# Substitutions at the interface of a nanobody and a Delftia DUF3168 protein

Target, a DUF3168 domain-containing protein from Delftia: MAQHMQQQILAAWRVDLVLAATLAGDSVRVEGRNAYPVSALPAIDISAADEGIEPLSGGRGGLATLHREFLVDVTSIATGEQAREQAMELHAQIEERMGPAAGGVLHGLLIAPPRLRGIRGQWDDAATQPIYIVRGMWLCRYLTAEGAPRGPASHP

Starting nanobody (VHH): EVQLVESGGGLVQPGGSLTLSCAASGSTISNYLLAWYRQAPGKKRELVAGINIGGSTRYMDSVKGRFTISRDNAKNSVYLQMNSLRAEDTAVYYCTAEGYSGASGGRDAYWGQGTLVTVSS

This is the structural model for those sequences.
């Protein structure tokens, strides 16, 4: 049975970012619960944030097409002497390779290209080593039929 | 639960072509992101190509223009057409049905057993 479209979108982010061949290489994961080991850095973490839902239409039988505005955090993580510079470079590669012109398996799930809405950089004060993180917030718009969250819907 | 079985591997000369097939059973793959990975001897496994539920694709740079991933949901299958093969394409090829894989909130991808492709004169 297929997973919720959110889970499919997160997996598609991972596939596209691995194939984008960034500084993170294959150190790209969805919603990791534990800190990355230092040997896996620089790395990317992809996590779900909020999703807004708005009905577009009621079809025959009263079921709507739901327009979903899904926010996804794509976080670049680096350590070492040049941690900030490496995390910012990784974010720049993500922005270049996942922006409106990129294409890929993510874009085919969405009704519009993903759009960067904000970034925030900070040192991770809780880490035992100097770790810098850059969190990018991405808007991913998609449609589902009401009651059918496992597959895309067409525009009404 | 999805079970995947690859086929179509073999020995081929440089510049030749092969088509890999991956047949799924147990559940439909129509709503899965599907992918091909490969692993050469002594090397890490690498993602080669992916295809989403709507048919959009992405490829690793070294195979763009030479490899084509496709799916046939009616046959519950995914394919990899490999053209202009090179020695560096020699590897065991695996198909996958990928889903959310976070340690606490996801599930692991389903994997096939692999099929060997050898490119040699």
């Amino acid at each position: 049975m297929a997973q919720h479209m959110q889970q499919q979108i997160l997996a598609a982010w991972r596939v596209d970012l691995v194939l984008a061949a960034t500084l993170a290489g294959d150190s790209v994961r969805v919603e990791g619960r534990n800190a990355y080991p230092v040997s896996a850095l620089p790395a990317i973490d992809i996590s779900a944030a909020d999703e807004g839902i708005e009905p577009l239409s009621g079809g025959r039988g009263g079921l709507a097409t739901l327009h979903r505005e899904f926010l996804v955090d794509v976080t670049s993580i680096a350590t070492g002497e040049q941690a900030r510079e490496q995390a910012m470079e990784l974010h720049a590669q993500i922005e270049e390779r996942m922006g409106p012109a990129a294409g890929g398996v993510l874009h085919g799930l969405l009704i519009a290209p993903p759009r960067l809405r904000g970034i925030r950089g900070q040192w991770d004060d809780a880490a035992t080593q100097p770790i810098y993180i850059v969190r990018g917030m991405w808007l991913c718009r998609y449609l589902t039929a009401e009651g059918a969250p496992r597959g895309p819907a067409s525009h009404p | 639960e999805v079970q995947l079985v690859e086929s179509g591997g073999g020995l081929v000369q440089p510049g030749g072509s092969l088509t890999l097939s991956c047949a799924a059973s147990g559940s439909t793959i129509s709503n899965y992101l599907l992918a091909w990975y490969r692993q050469a001897p002594g090397k890490k496994r690498e993602l080669v190509a992916g295809i989403n539920i709507g048919g959009s694709t992405r490829y690793m740079d070294s195979v763009k223009g030479r490899f084509t991933i496709s799916r046939d949901n009616a046959k519950n299958s995914v394919y990899l057409q490999m053209n202009s093969l090179r020695a560096e394409d020699t590897a065991v090829y695996y198909c996958t049905a990928e889903g959310y894989s976070g340690a606490s909130g996801g599930r692991d991808a389903y994997w096939g057993q692999g099929t060997l492709v050898t490119v040699s004169s």

The site centred on a target helix bearing R14, V15, D16 and L19, which met the binder's framework and all three CDRs. CDR1 also touched the target's N terminus, CDR2 lay against the loop around target V105, and CDR3 reached the strand at target V30.

Numbering is sequential along each chain, with no antibody scheme, and residues belong to the binder unless marked as the target's. Every structure and binding effect described here was predicted by computation, not measured. Each round modified the best design so far, called the template, and was compared with it.

## The base of CDR3 and the flank of CDR2

In round 1, due to E98->W, the predicted interaction was severely undermined. E98 in CDR3 had formed a salt bridge with target R14. Tryptophan rested against that arginine but could not balance its charge, a likely reason for the decline. Y100 also lost its hydrogen bond to target E31.

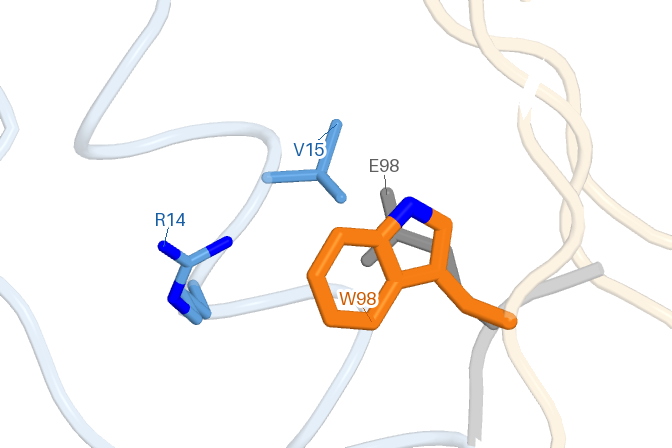
E98->W beside target R14 and V15, with the old side chain gray, the new one orange and target residues blue. These views use one predicted model apiece and draw its polar contacts as dashes; some don't hold up in repeat predictions, and the text doesn't count them.

In round 2, S56->R pushed predicted binding downward. The small CDR2 serine had only grazed target G104, V105 and G108, whereas arginine lay against target G104 and H107. Closer contact with this stretch therefore brought no benefit, and serine stayed.

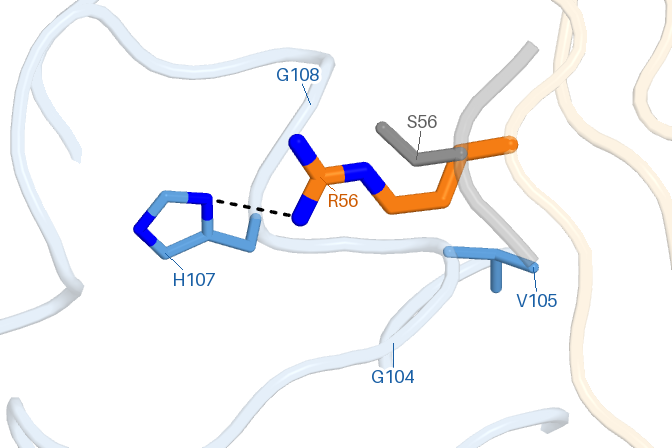
S56->R with target G104, V105, H107 and G108.

In the round 3 model, S56->L appeared to leave the binder far worse at binding the target. Leucine merely brushed serine's neighbours and target H107, while N52 lost its packing against target L109. Together with round 2, this suggested that position 56 suited a small polar side chain.

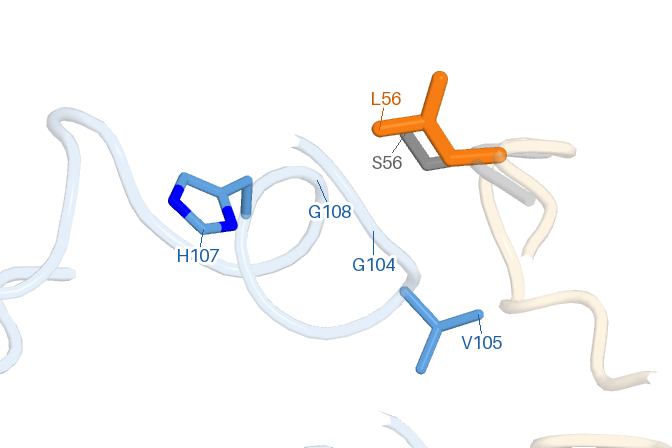
S56->L with target G104, V105, H107 and G108.

Due to G99->T in round 4, the predicted interaction was reinforced, and this design became the template. Glycine had lightly touched target Q3 and A11, and threonine grazed only the glutamine, so the contacts did not explain the gain. Replacing a flexible glycine may have steadied CDR3.

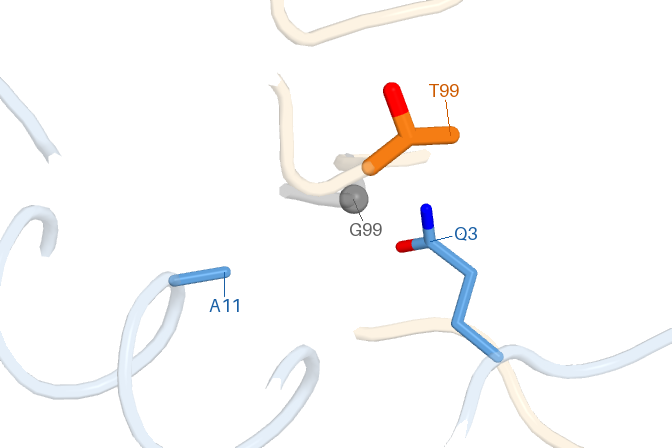
G99->T near target Q3 and A11.

In round 5, Y59->M/E98->W drove predicted binding sharply downward. Position 59 in CDR2 traded a faint contact with target L19 for one with target A21. W98 gave up the salt bridge to target R14 and leaned on target V18, while I53 lost its packing against target L109 and P152. The missing charge pair was a plausible cause, as in round 1, although Y59->M was never tried alone.

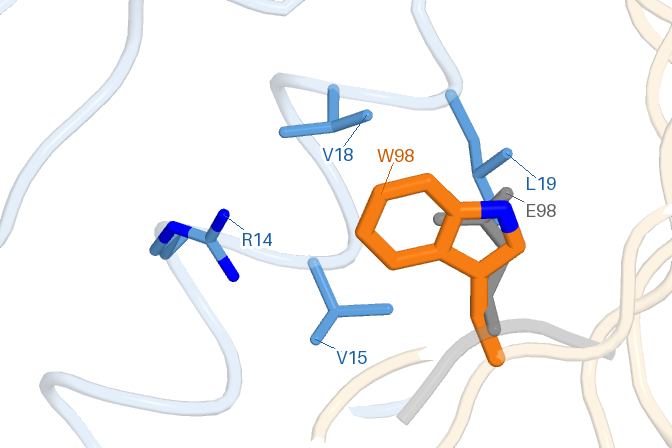
E98->W with target R14, V15, V18 and L19, the old binder laid onto the new pose.

## CDR1 and the middle of CDR3

As modelled in round 6, Y32->R left the binder worse at binding the target. In this template the CDR1 tyrosine only skimmed target M1, and arginine found no stable partner. Elsewhere, I53 no longer packed against target L109. The tyrosine was retained.

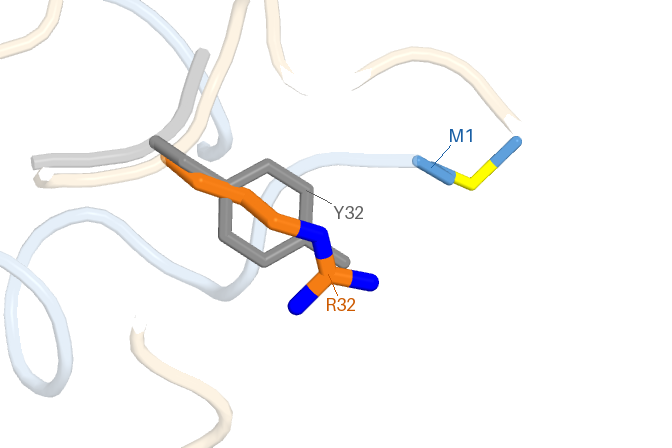
Y32->R near target M1.

With Y100->M in round 7, the predicted interaction was essentially undisturbed, and the template stood. Y100 had packed against target Q7 and V30, with hydrogen bonds to target E31 and, through its own backbone, target Q3. Methionine lost both bonds and settled against target A11, R14 and V30. The new packing may have offset the lost polar contacts.

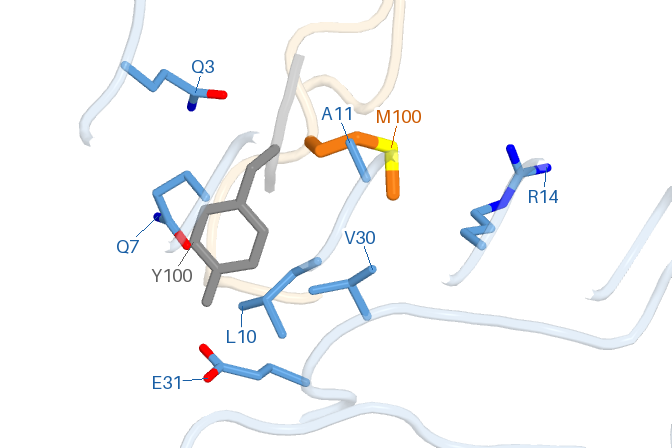
Y100->M among target Q3, Q7, L10, A11, R14, V30 and E31.

In round 8, Y100->I/G102->N pushed predicted binding upward, and both substitutions entered the template. Isoleucine lost the bond to target E31 but kept the backbone bond to target Q3 and packed against target Q7, L10 and V30. G102 had grazed target E31 and R33, whereas asparagine made no lasting contact. A branched hydrophobic side chain plausibly suited the patch at target L10, but neither substitution could be credited alone.

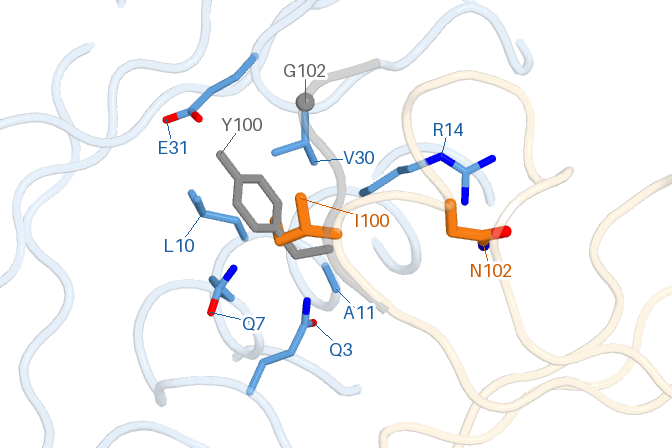
Y100->I/G102->N with target Q3, Q7, L10, A11, R14, V30 and E31.

## CDR2 and the rim of the site

In the round 9 model, R58->G appeared to make the nanobody a weaker binder. R58 had formed a salt bridge with target D16, hydrogen-bonded to the backbone of target R97 and packed against target D16, L19 and G104. Glycine, lacking a side chain, made only glancing contacts. I53 also lost its packing, and Y32 its bond to target M1. New contacts from N31 to target M1 and A2 apparently did not compensate.

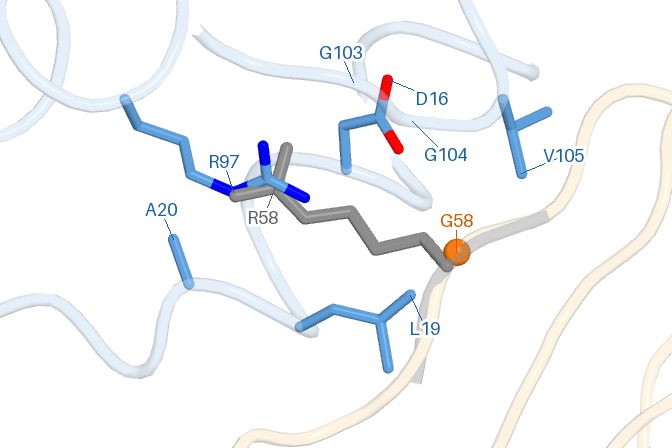
R58->G with target D16, L19, R97, G104 and their neighbours.

After Y32->N in round 10, the computed interaction was about the same, and tyrosine stayed. Here Y32 had packed against target M1 and hydrogen-bonded to its backbone, while asparagine held no steady contact. I53 again lost its packing against target L109. These contacts thus seemed dispensable, and the penalty in round 6 may instead have reflected arginine's charge or length.

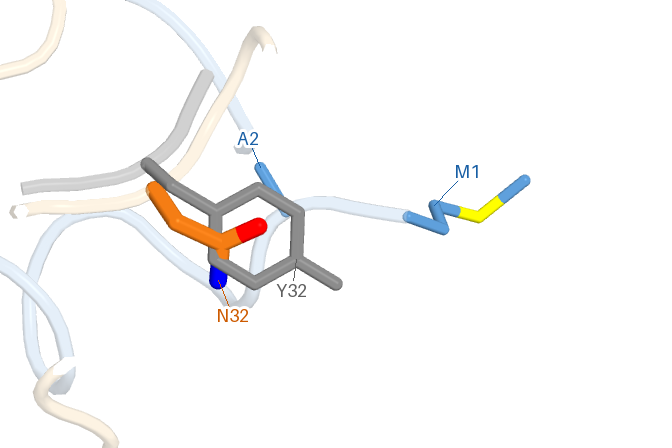
Y32->N near target M1 and A2.

In round 11, I51->V/N102->Q moved predicted binding neither up nor down, and neither substitution was kept. Valine, like the slightly larger isoleucine, only brushed target V105. Glutamine reached just far enough to graze target E31 and R33, where asparagine had lacked a partner. Both positions appeared peripheral.

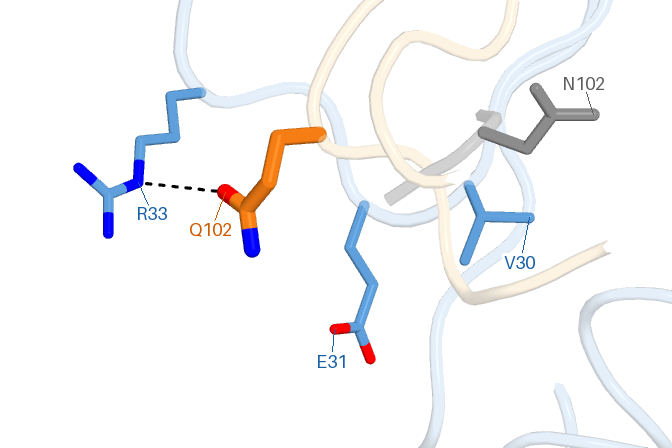
N102->Q with target V30, E31 and R33, the old binder laid onto the new pose.

As modelled in round 12, N102->T left the binder no better or worse at binding the target. Threonine gained a hydrogen bond from its backbone to target R33, but I100 lost its packing against target L10. The two changes may have cancelled, and N102 remained.

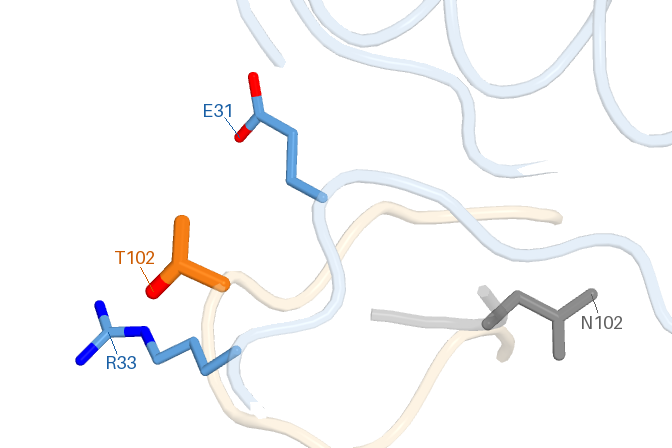
N102->T with target E31 and R33, the old binder laid onto the new pose.

With N31->Q in round 13, the predicted interaction was largely undisturbed, and the template was unchanged. Both amides rested against target A2, so the extra methylene group seemed to add little. Y32 lost its hydrogen bond to the backbone of target M1, again at no evident cost.

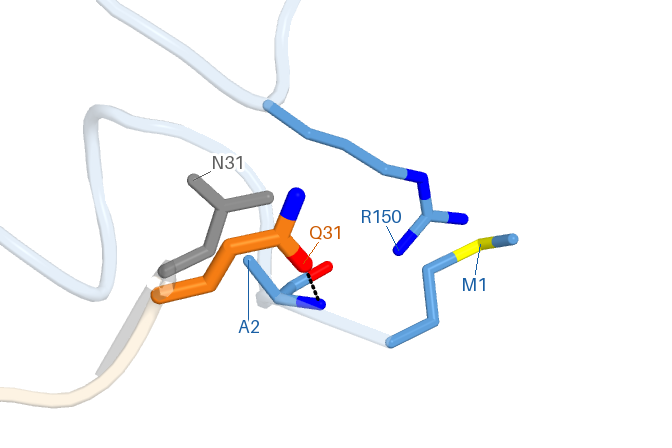
N31->Q near target M1, A2 and R150.

## Contacts around target Q3 and V105

In round 14, T99->N/A103->P pushed predicted binding steeply downward. Asparagine packed against and hydrogen-bonded to target Q3, which threonine had only grazed. Proline met target E31, G32 and R33, where alanine had made no stable contact. These added contacts did not explain the decline. Proline may have forced CDR3 into an unfavorable shape, but the two substitutions were not separated.

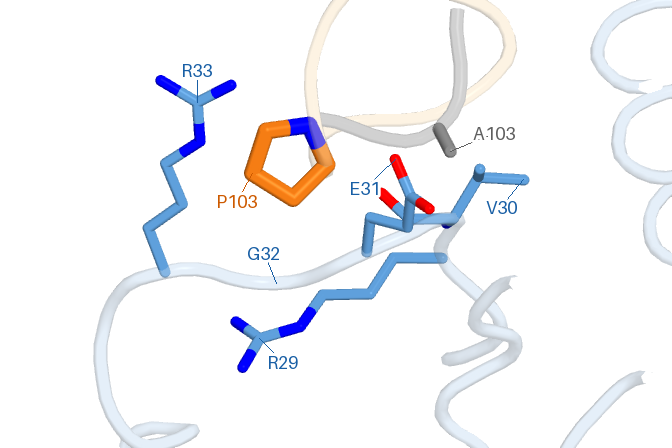
A103->P beside target R29 through R33, the old binder laid onto the new pose.

In the round 15 model, G50->L/I100->V appeared to leave the binder much worse at binding, and it could not be placed reliably on the target. G50 in CDR2 had sat close to target V15, L19 and V105, where leucine may have lacked room. Valine also shortened the side chain that had met target Q7, L10 and V30. Either change could have contributed.

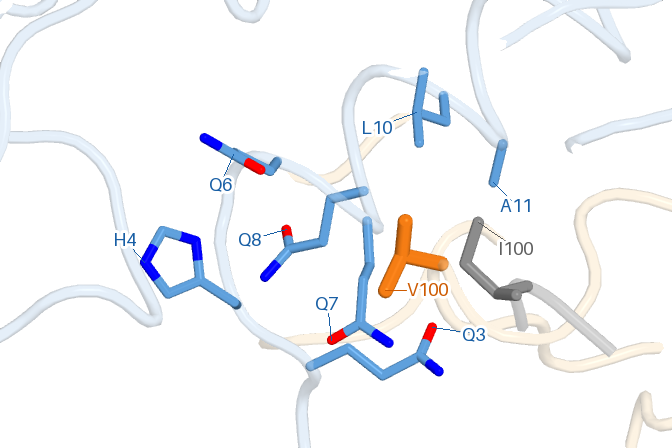
I100->V with target Q3, Q7, L10 and their neighbours, the variant laid onto the template's pose.

Due to N52->Q in round 16, the predicted interaction was badly undermined, and the binding geometry became uncertain. N52 had hydrogen-bonded to the backbone of target V105 while packing against target V105 and L109. Glutamine offered the same amide on a longer arm, which suggested that reach mattered as much as chemistry here.

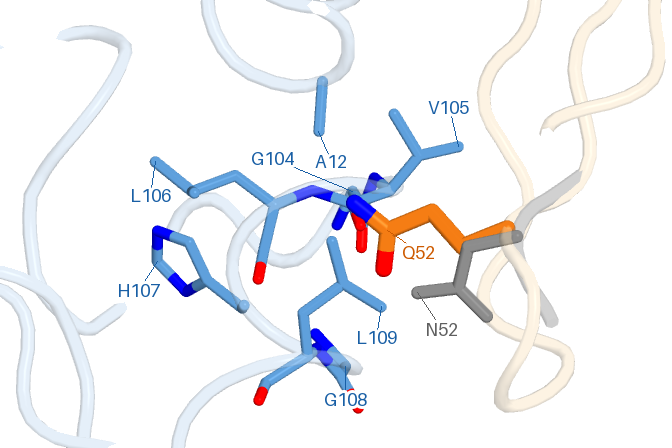
N52->Q with target A12 and G104 through L109, the variant laid onto the template's pose.

In round 17, N52->W sent predicted binding far downward, and no dependable arrangement of the complex emerged. The bulky indole probably could neither fit between target V105 and L109 nor reproduce asparagine's hydrogen bond. N52 was retained.

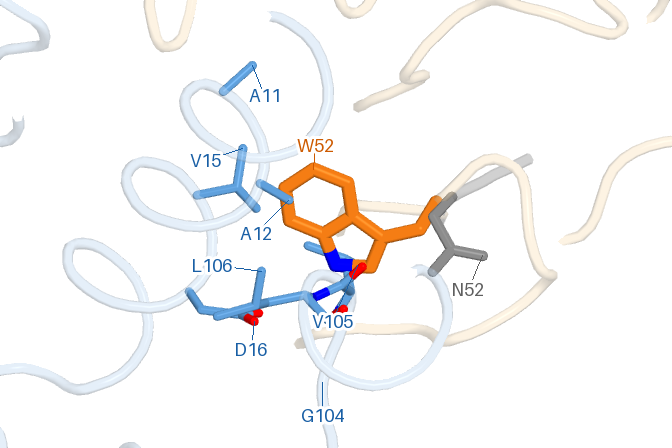
N52->W with target A12, V15, V105 and their neighbours, the variant laid onto the template's pose.

As modelled in round 18, T99->R left the binder better at binding the target, and it was adopted. Arginine packed against target Q3, which threonine had scarcely reached. R107 also came to rest against target R14, bringing two positive charges close together. The added packing may have outweighed that repulsion, perhaps helped by the negative charge of E98.

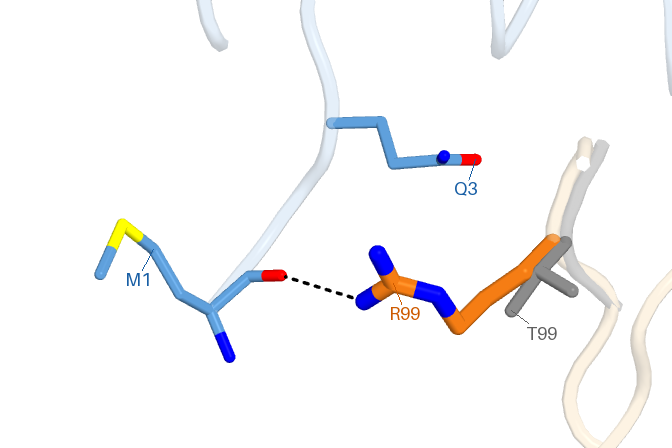
T99->R near target M1 and Q3.

## The whole interface

The best design carried G99->R/Y100->I/G102->N and had this sequence: EVQLVESGGGLVQPGGSLTLSCAASGSTISNYLLAWYRQAPGKKRELVAGINIGGSTRYMDSVKGRFTISRDNAKNSVYLQMNSLRAEDTAVYYCTAERISNASGGRDAYWGQGTLVTVSS

It was predicted to bind far better than the starting nanobody, with a confidently modelled interface. All retained substitutions lay in CDR3, where G105 and G106 now also formed backbone-to-backbone hydrogen bonds with target V30.

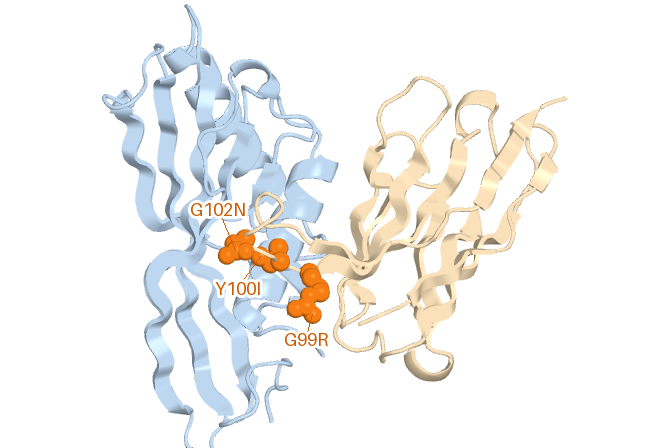
The final complex, with the target pale blue, the binder pale orange and side chains that differ from the start as orange spheres.

The predictions favored a binder that answered the charges on the target helix, with acidic E98 opposite target R14 and basic R58 opposite target D16. They also favored a short amide at position 52 against the backbone of target V105. Hydrophobic L33, L47 and I53 supplied packing and Y37 hydrogen-bonded to target R14, although none of these was varied. In CDR3, the preferred combination placed arginine at 99 against target Q3 and isoleucine at 100, introduced together with N102, against target L10 and V30.

Positions 31 and 102 tolerated the other neutral polar residues tried, and position 32 accepted asparagine. The predictions disfavored removing either salt bridge, enlarging positions 52 or 56, and placing arginine at 32. Leucine at 50 and proline at 103 remained suspect, each having appeared only alongside another substitution.